# Designing a minibinder against a Synergistales L,D-transpeptidase

The site on this Synergistales L,D-transpeptidase posed a mixed chemical problem. Its loops and strands placed aromatic rings beside amides and charged groups, so a binder had to cover greasy surface without stranding polar atoms away from water. The structures and outcomes described here all came from prediction, and real binding may differ.

Target sequence: MPEGVGASDLWIRIEKSAFRLDFCRGAEILASFPVALGSVTGDKEKRGDRRTPEGLFHVEQIQNASWWTHDFGDGQGPVEGAYGPWFIRLKTGWQGIGIHGTHDPGSIGTLVTEGCIRLLNDDIQWLRERTQVGMKVLIGP

Starting binder, 81 residues: NPEYGPFAEGFASEEEYIEAMKRQFLRFLRRALRKNADNPELRAYLREALRSVEAEEFDDYQEFQDKVDEVMARIEELLRQ

The predicted pose of the binder on its target:
């Protein structure tokens, strides 16, 4: 268990090498979900390097992302639903890192993001219902 | 995009970020209005929400987020009817 997490505390563990997010209470895993990760492996070193940062972080903000769009730069313009229903923003020391849904479930289990952690929409909804600001998030290799 | 949040990359200030997200939300509301031709109560609410959001100045991103949450919750309620 990471520092500051008691036996009854809820927290999130992301094992990047396993492409897995675990929702935990103390030492117990309550649920596990496959994830997509930053397209470059290794710990984030600079802005724009497309790596998912590693460390002990916490949930900073939870945002309804169902109205958000993303322009993938491919001439198709903004894509609706690109972030799924929720964006769980993490306080990492980097801007814009979070856990969110997707419009592309086929991407799960791959290195494809700009650094965020991508989940299936049903999985981010499950996680959102059990997440609050301040919850610890451990991201490891 | 992982860069959208308070002071996200590509914006010089929180104010610029809020304005960009406000424009995106207004586009969403306009799309919702077009997609719900047969729901008069929802359409009436969407028109009011458009007017209200467009006119309001938000002091920080949390204030904008609170407004969005209010509007989205009401839209969801009206869609269930």
């Amino acid at each position: 268990m990471p520092e500051g997490v008691g036996a009854s505390d809820l927290w999130i563990r992301i094992e990047k090498s396993a492409f897995r997010l675990d929702f935990c209470r103390g030492a117990e895993i309550l649920a596990s979900f496959p994830v997509a990760l930053g397209s470059v492996t290794g710990d984030k070193e600079k802005r724009g390097d497309r790596r998912t940062p590693e460390g002990l972080f916490h949930v900073e903000q939870i945002q309804n992302a169902s109205w958000w769009t993303h322009d993938f730069g491919d001439g198709q313009g903004p894509v609706e639903g690109a972030y799924g229903p929720w964006f769980i923003r993490l306080k990492t020391g980097w801007q814009g890192i979070g856990i969110h849904g997707t419009h592309d479930p086929g991407s799960i289990g791959t290195l494809v993001t700009e650094g965020c952690i991508r989940l299936l929409n049903d999985d981010i909804q499950w996680l959102r219902e059990r997440t609050q600001v301040g919850m610890k998030v451990l991201i490891g290799p | 995009n992982p860069e959208y949040g308070p002071f996200a990359e590509g914006f010089a200030s929180e104010e610029e970020y809020i304005e960009a997200m406000k424009r995106q939300f207004l586009r969403f509301l306009r799309r919702a209005l077009r997609k719900n031709a047969d729901n008069p109560e929802l359409r009436a609410y969407l028109r009011e929400a458009l007017r209200s959001v467009e006119a309001e100045e938000f002091d920080d991103y949390q204030e904008f987020q609170d407004k969005v949450d209010e509007v989205m919750a009401r839209i969801e309620e009206l869609l269930r009817q």

In the starting model, the binder's helices 1 and 3 gathered around the target's Trp67, while its N-terminal loop reached Arg47, Arg89 and Glu114. Each design was made from the best so far, called the parent, and compared with it.

## K35R/F64Y

The short version for K35R/F64Y: likely worse binding. The binder's Lys35, on helix 1, had formed a salt bridge with the target's Glu80, and Phe64, on helix 3, had rested against target Trp67. Arginine kept the charge and tyrosine added a hydroxyl, yet the model could not place this binder reliably. Neither swap could be singled out, and the parent stayed.

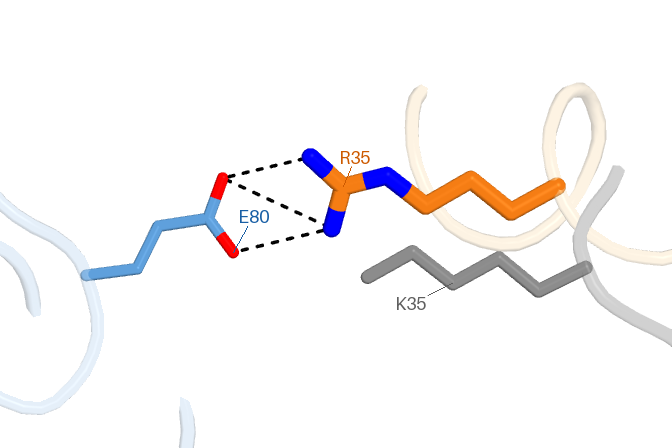
K35R near the target's Glu80, with the old side chain gray, the new one orange and target residues blue. Throughout, dashed lines are the polar contacts of just the one model drawn; some don't hold up in repeat predictions, and the text doesn't count them.

## A8S/Q24K/F28N/Y61G

Note: A8S/Q24K/F28N/Y61G was expected to weaken the complex greatly. Binder Gln24 and Phe28 had lain against the target's Trp67, with Gln24 also reaching Trp68 and the Thr69 backbone. Binder Tyr61 had engaged target Gln61 and Gln63, while Ala8 only grazed Gln95. No dependable pose emerged. Putting charged and polar groups beside tryptophan while deleting aromatic rings was plausibly costly, though the blame could not be divided. The swaps were dropped.

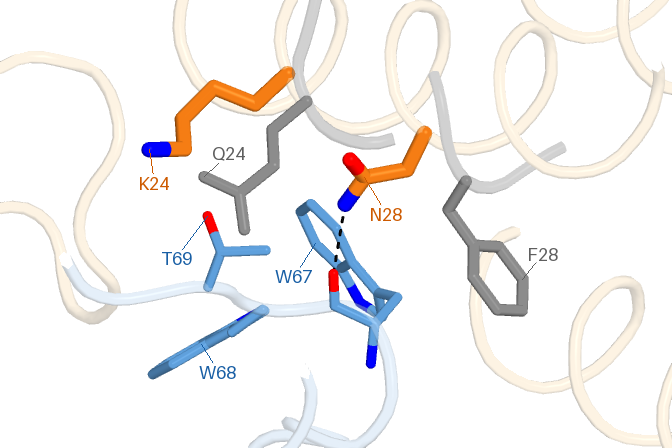
Q24K and F28N beside target Trp67, Trp68 and Thr69.

## F7Q/Y61F

With F7Q/Y61F, engagement with the target was likely preserved. Binder loop position 7 traded a faint touch on the target's Gln95 for faint touches on His70 and Tyr83. Without its hydroxyl, binder residue 61 could not hydrogen-bond to Gln63, and it lost steady contact altogether. In the shifted pose, binder Met21 left Trp68 but Glu76 gained a hydrogen bond to Asn64, perhaps compensating. The parent was retained.

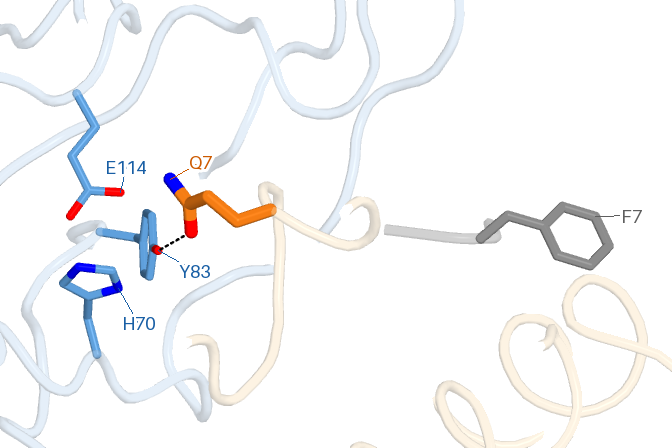
F7Q with target His70, Tyr83 and Glu114, the old binder overlaid on the new pose.

## N1E/F64M

For N1E/F64M, the model expected binding to hold. The binder's terminal Asn1 had brushed target His70 and Glu114, and its Phe64 had packed against Trp67. The pose moved, and neither replacement made a lasting contact. That suggested this parent could spare the ring at position 64, but the swaps were not kept.

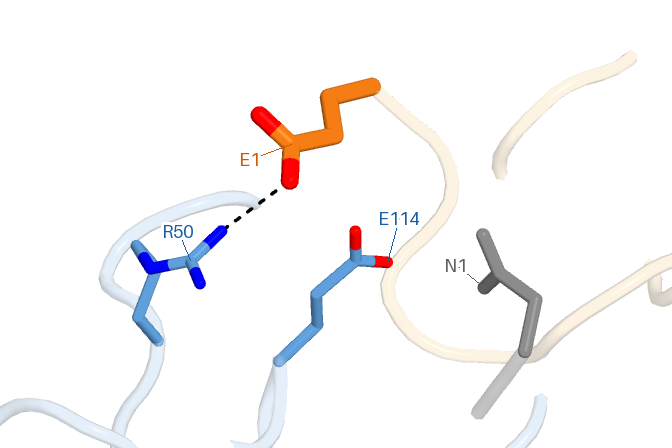
N1E with target Arg50 and Glu114, the old binder overlaid on the new pose.

## Q24M

The short version for Q24M: likely better binding. On helix 1, methionine kept glutamine's packing against the target's Trp67 and Trp68 but gave up the hydrogen bond to the Thr69 backbone. The pose adjusted, bringing binder Pro6 against Tyr83 and binder Tyr61 against Gln63. A flexible, nonpolar side chain probably suited the indole rings better than an amide, which is costly to strip of water. This design became the parent.

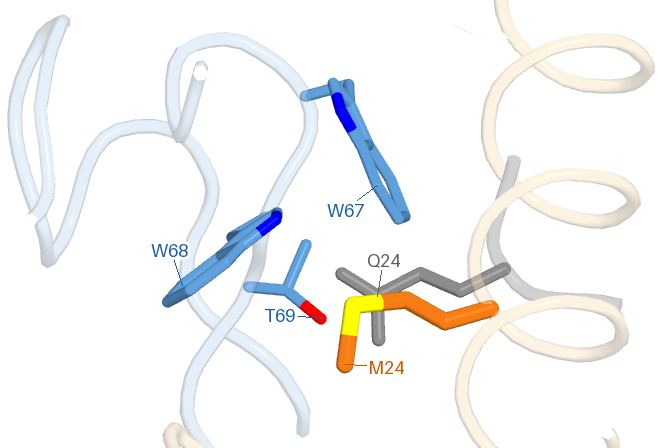
Q24M beside target Trp67, Trp68 and Thr69.

## Y4L

Note: Y4L was expected to leave the complex essentially unchanged. In the binder's loop, Tyr4 had skimmed the target's Gln95 and Gly96, whereas leucine skimmed His70 and Glu114. Neither was firmly seated, which may explain the indifference. The parent stood.

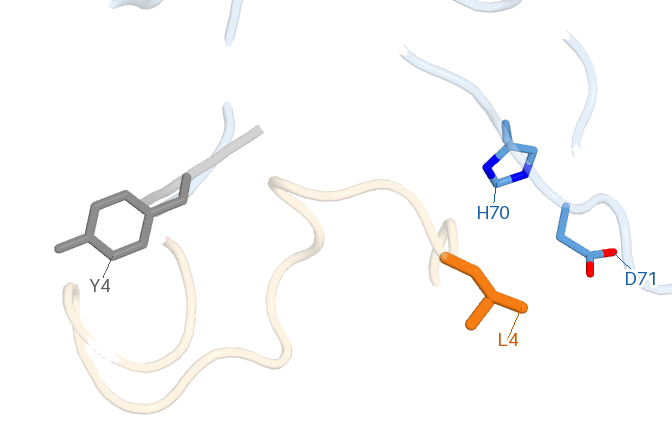
Y4L with target His70 and Asp71, the old binder overlaid on the new pose.

## E3Q/Q65E

When the binder took on E3Q/Q65E, its predicted engagement was enhanced. Loop position 3 had no stable contact before or after. On helix 3, Gln65 had only lightly met the target's Gln63 and Asn64 in this parent, but Glu65 hydrogen-bonded to Gln61 and Gln63. Binder Tyr61 lost its hold on Gln63 as the pose shifted. A carboxylate is a good acceptor for glutamine amides, making Q65E the more visible explanation, although it was not tested alone. Both swaps were carried forward.

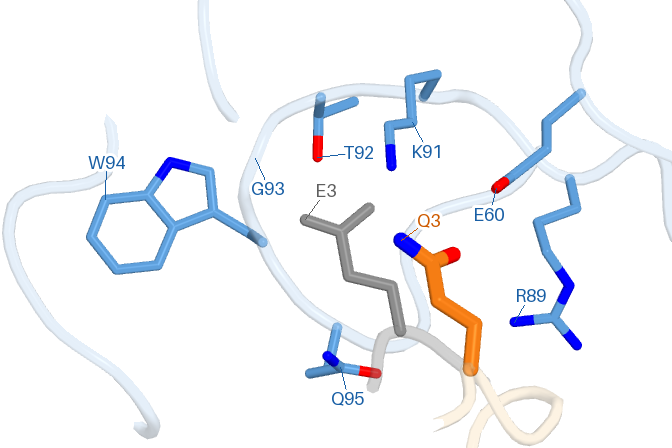
E3Q near target Glu60, Arg89, Lys91 and Gln95.

## Q3Y/F28I

For Q3Y/F28I, the model expected binding to fall. Binder Tyr3, like the glutamine, found no steady partner. Ile28 still met the target's Trp67 and also reached Thr69, but the pose changed and binder Glu65 lost its bonds to Gln61 and Gln63. New contacts, from binder Gly10 to Gln95 and from Tyr17 and Tyr61 to Gln63, apparently did not make up the difference. A branched side chain may have fitted the flat indole less well than a ring. The parent remained.

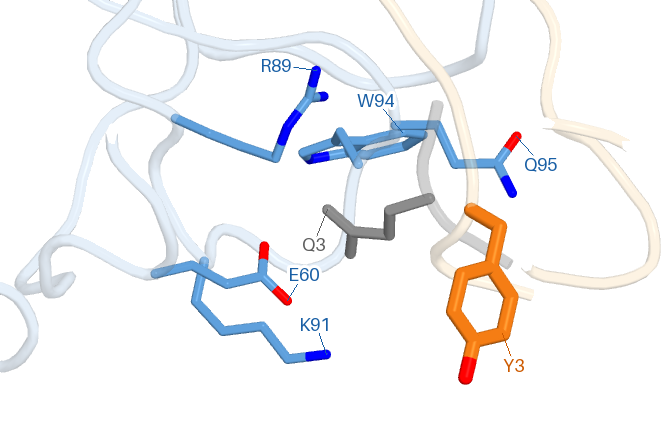
Q3Y near target Glu60, Arg89, Lys91 and Gln95.

## M24A

The short version for M24A: likely much worse binding. Alanine still touched the target's Trp67 but no longer reached Trp68. The binder repositioned, losing Arg31's packing on Glu80 and Glu65's bonds to Gln61 and Gln63, although its Tyr17 and Tyr61 picked up contacts on that strand. This lone swap suggested that position 24 needed length as well as nonpolar character. Methionine stayed.

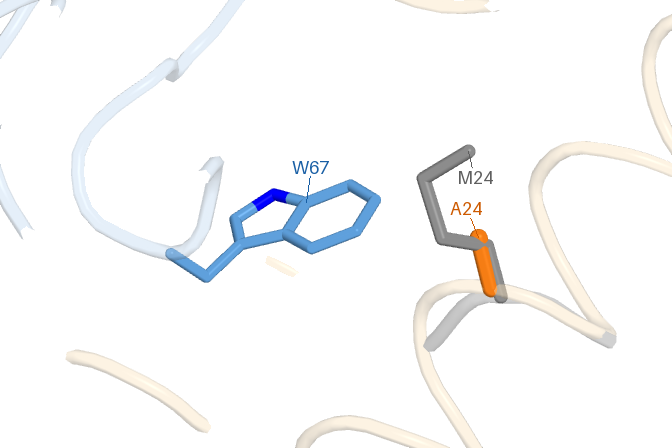
M24A beside target Trp67, the old binder overlaid on the new pose.

## Q3Y/P6M

Note: Q3Y/P6M was expected to weaken the complex. Binder position 3 again made no lasting contact, and Met6 lost proline's light touch on the target's Arg89 as the pose moved. Such small contact changes explained little. Proline may have helped by stiffening the loop, but Q3Y could also have been responsible. Neither swap was kept.

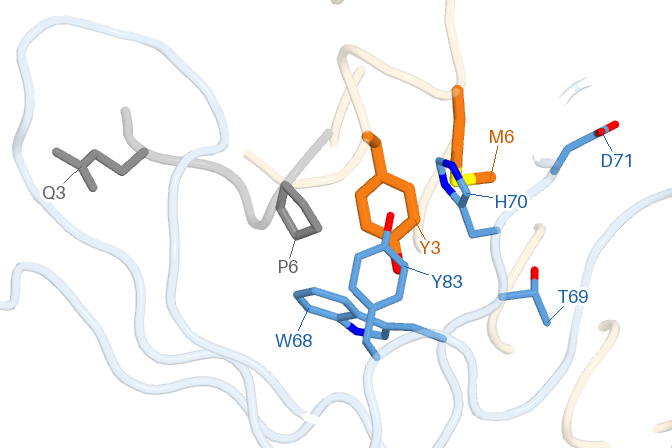
P6M and Q3Y with target Trp68, His70 and Tyr83, the old binder overlaid on the new pose.

## A8Y/F28Y

With A8Y/F28Y, engagement was likely enhanced. In the binder's loop, Ala8 had hardly reached the target's Gln95, whereas Tyr8 lay against it. On helix 1, Tyr28 maintained phenylalanine's contact with Trp67. The gain plausibly came from a broader surface against Gln95 with an aromatic ring still beside the tryptophan, though the contributions were not separated. This became the parent.

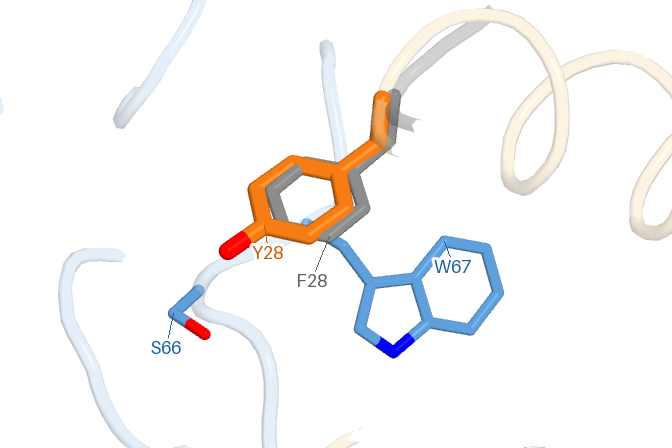
F28Y beside target Ser66 and Trp67.

## Y4L/A12G

For Y4L/A12G, the model expected binding to stay about level. Binder Tyr4 had by now formed a backbone hydrogen bond to the target's Arg89, and Leu4 lost it. Loop position 12 had no regular contact as either alanine or glycine. The lost bond apparently mattered little, and the parent was unchanged.

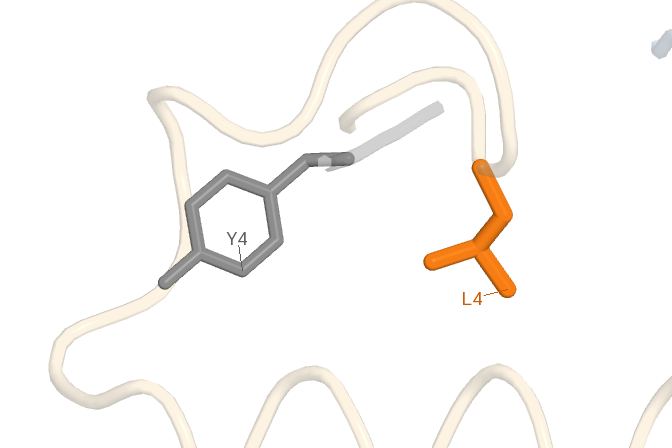
Y4L, the old binder overlaid on the new pose, with no target residue near enough to draw.

## Y4L/R23G/K35R/A73P

The short version for Y4L/R23G/K35R/A73P: likely better binding. Binder Leu4 reduced the backbone bond with the target's Arg89 to a glancing touch, and Arg35 preserved the salt bridge to Glu80. Positions 23 and 73, in helices 1 and 3, had no steady target contact before or after. Elsewhere, binder Glu65 settled against Gln63 and Glu76 hydrogen-bonded to Ser66.

Glycine and proline usually destabilize helices, so any benefit from them was probably indirect, and no single swap could be credited. All four were carried forward. The result also showed that K35R, earlier paired with F64Y, was not harmful in every setting.

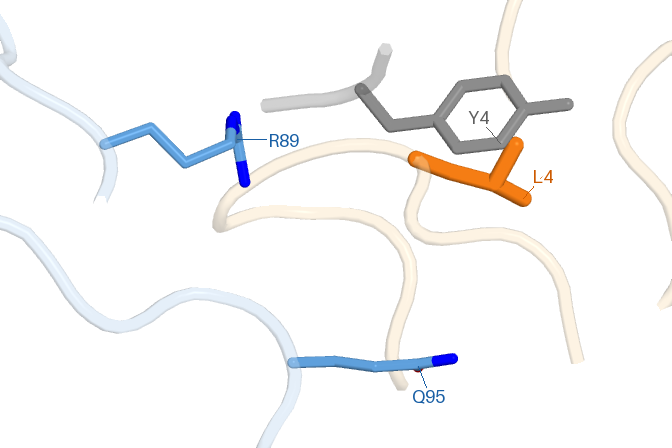
Y4L near target Arg89 and Gln95.

## Y8A/R31L

Note: Y8A/R31L was expected to weaken the complex severely. Alanine removed binder Tyr8's packing on the target's Gln95. On helix 1, Arg31 had both lain against Glu80 and paired with its charge, but neutral leucine scarcely reached it. Binder Glu9 also exchanged its salt bridge with Arg47 for hydrogen bonds involving backbone atoms, to Arg47 and Gly48. Lost packing and lost charge pairing could each have contributed. The parent was kept.

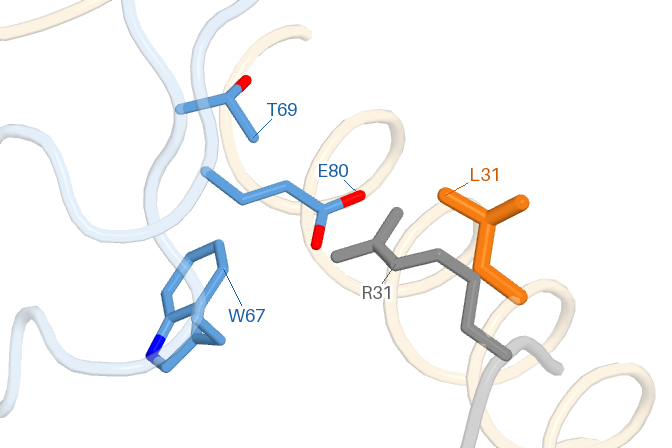
R31L near target Trp67, Thr69 and Glu80.

## Q3N/D66A

When the binder took on Q3N/D66A, its predicted engagement was preserved. Binder Gln3 had brushed the target's Glu60 and Lys91, while the shorter Asn3 rested on Gln61. Position 66, on helix 3, made no steady contact either way. The new packing brought no evident benefit, so the swaps were set aside.

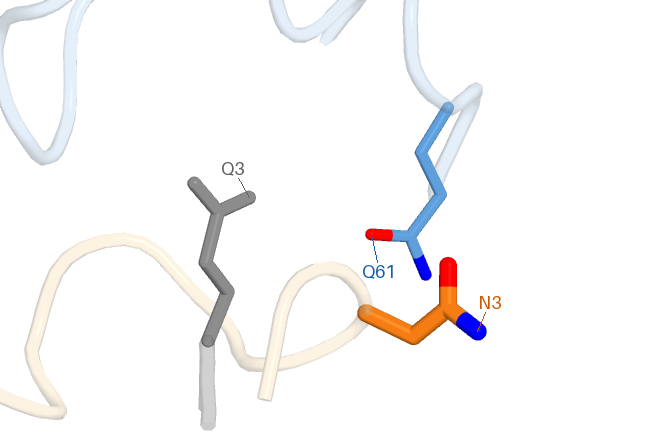
Q3N beside target Gln61, the old binder overlaid on the new pose.

## F7H

For F7H, the model expected binding to rise. In this parent, binder Phe7 had packed against the target's Trp68 and Tyr83, but histidine lay on Gln95 and Gly96. The pose shifted, and binder Pro6 left Phe87. Binder Asn1 gained a backbone hydrogen bond to His70, and it packed on Asp71 and bonded to its backbone. The smaller, more polar ring may have favored a different seating of the whole loop. The swap was adopted.

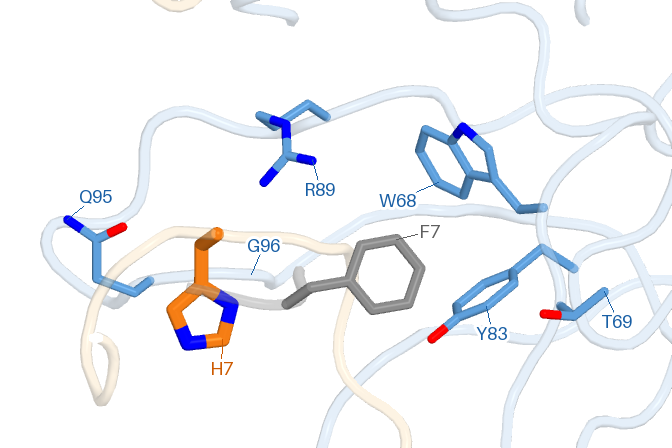
F7H among target Trp68, Tyr83, Arg89, Gln95 and Gly96.

## The resulting binder

The F7H design was the best overall, with a confidently modelled interface and far better predicted binding than the start. It carried E3Q/Y4L/F7H/A8Y/R23G/Q24M/F28Y/K35R/Q65E/A73P.

Final sequence: NPQLGPHYEGFASEEEYIEAMKGMFLRYLRRALRRNADNPELRAYLREALRSVEAEEFDDYQEFEDKVDEVMPRIEELLRQ

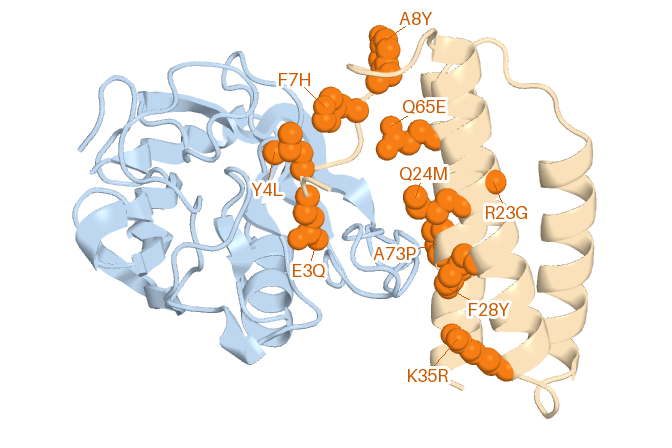
The whole final complex, with the target pale blue, the binder pale orange and side chains changed from the start as orange spheres.

## What this target wanted from a binder

The predictions favored a hydrophobic cradle for the target's Trp67, built from binder Met21, Met24, Phe25, Tyr28, Phe64, Val68 and Met72. Position 24 did best with a long, nonpolar side chain that also reached Trp68, and the favored designs kept an aromatic ring at 28.

Around that core, they favored matched polar partners. Positive side chains at binder positions 31 and 35 faced Glu80, and a carboxylate at 9 faced Arg47. Binder Glu65 accepted hydrogen bonds from Gln61 and Gln63, and Glu76 from Asn64.

In the binder's loop, the favored arrangement put histidine at 7 against Gln95 and Gly96, Pro6 against Trp68 and Tyr83, and Asn1 and Gln3 around His70 and Phe72. Tyrosine at 8 arrived in a predicted gain, though it was not among the final contacts.

The clearest thing to avoid was shrinking position 24 to alanine. On weaker evidence from combined swaps, the predictions also disfavored losing the ring at 28, removing the charge at 31 together with the ring at 8, and placing tyrosine at 3.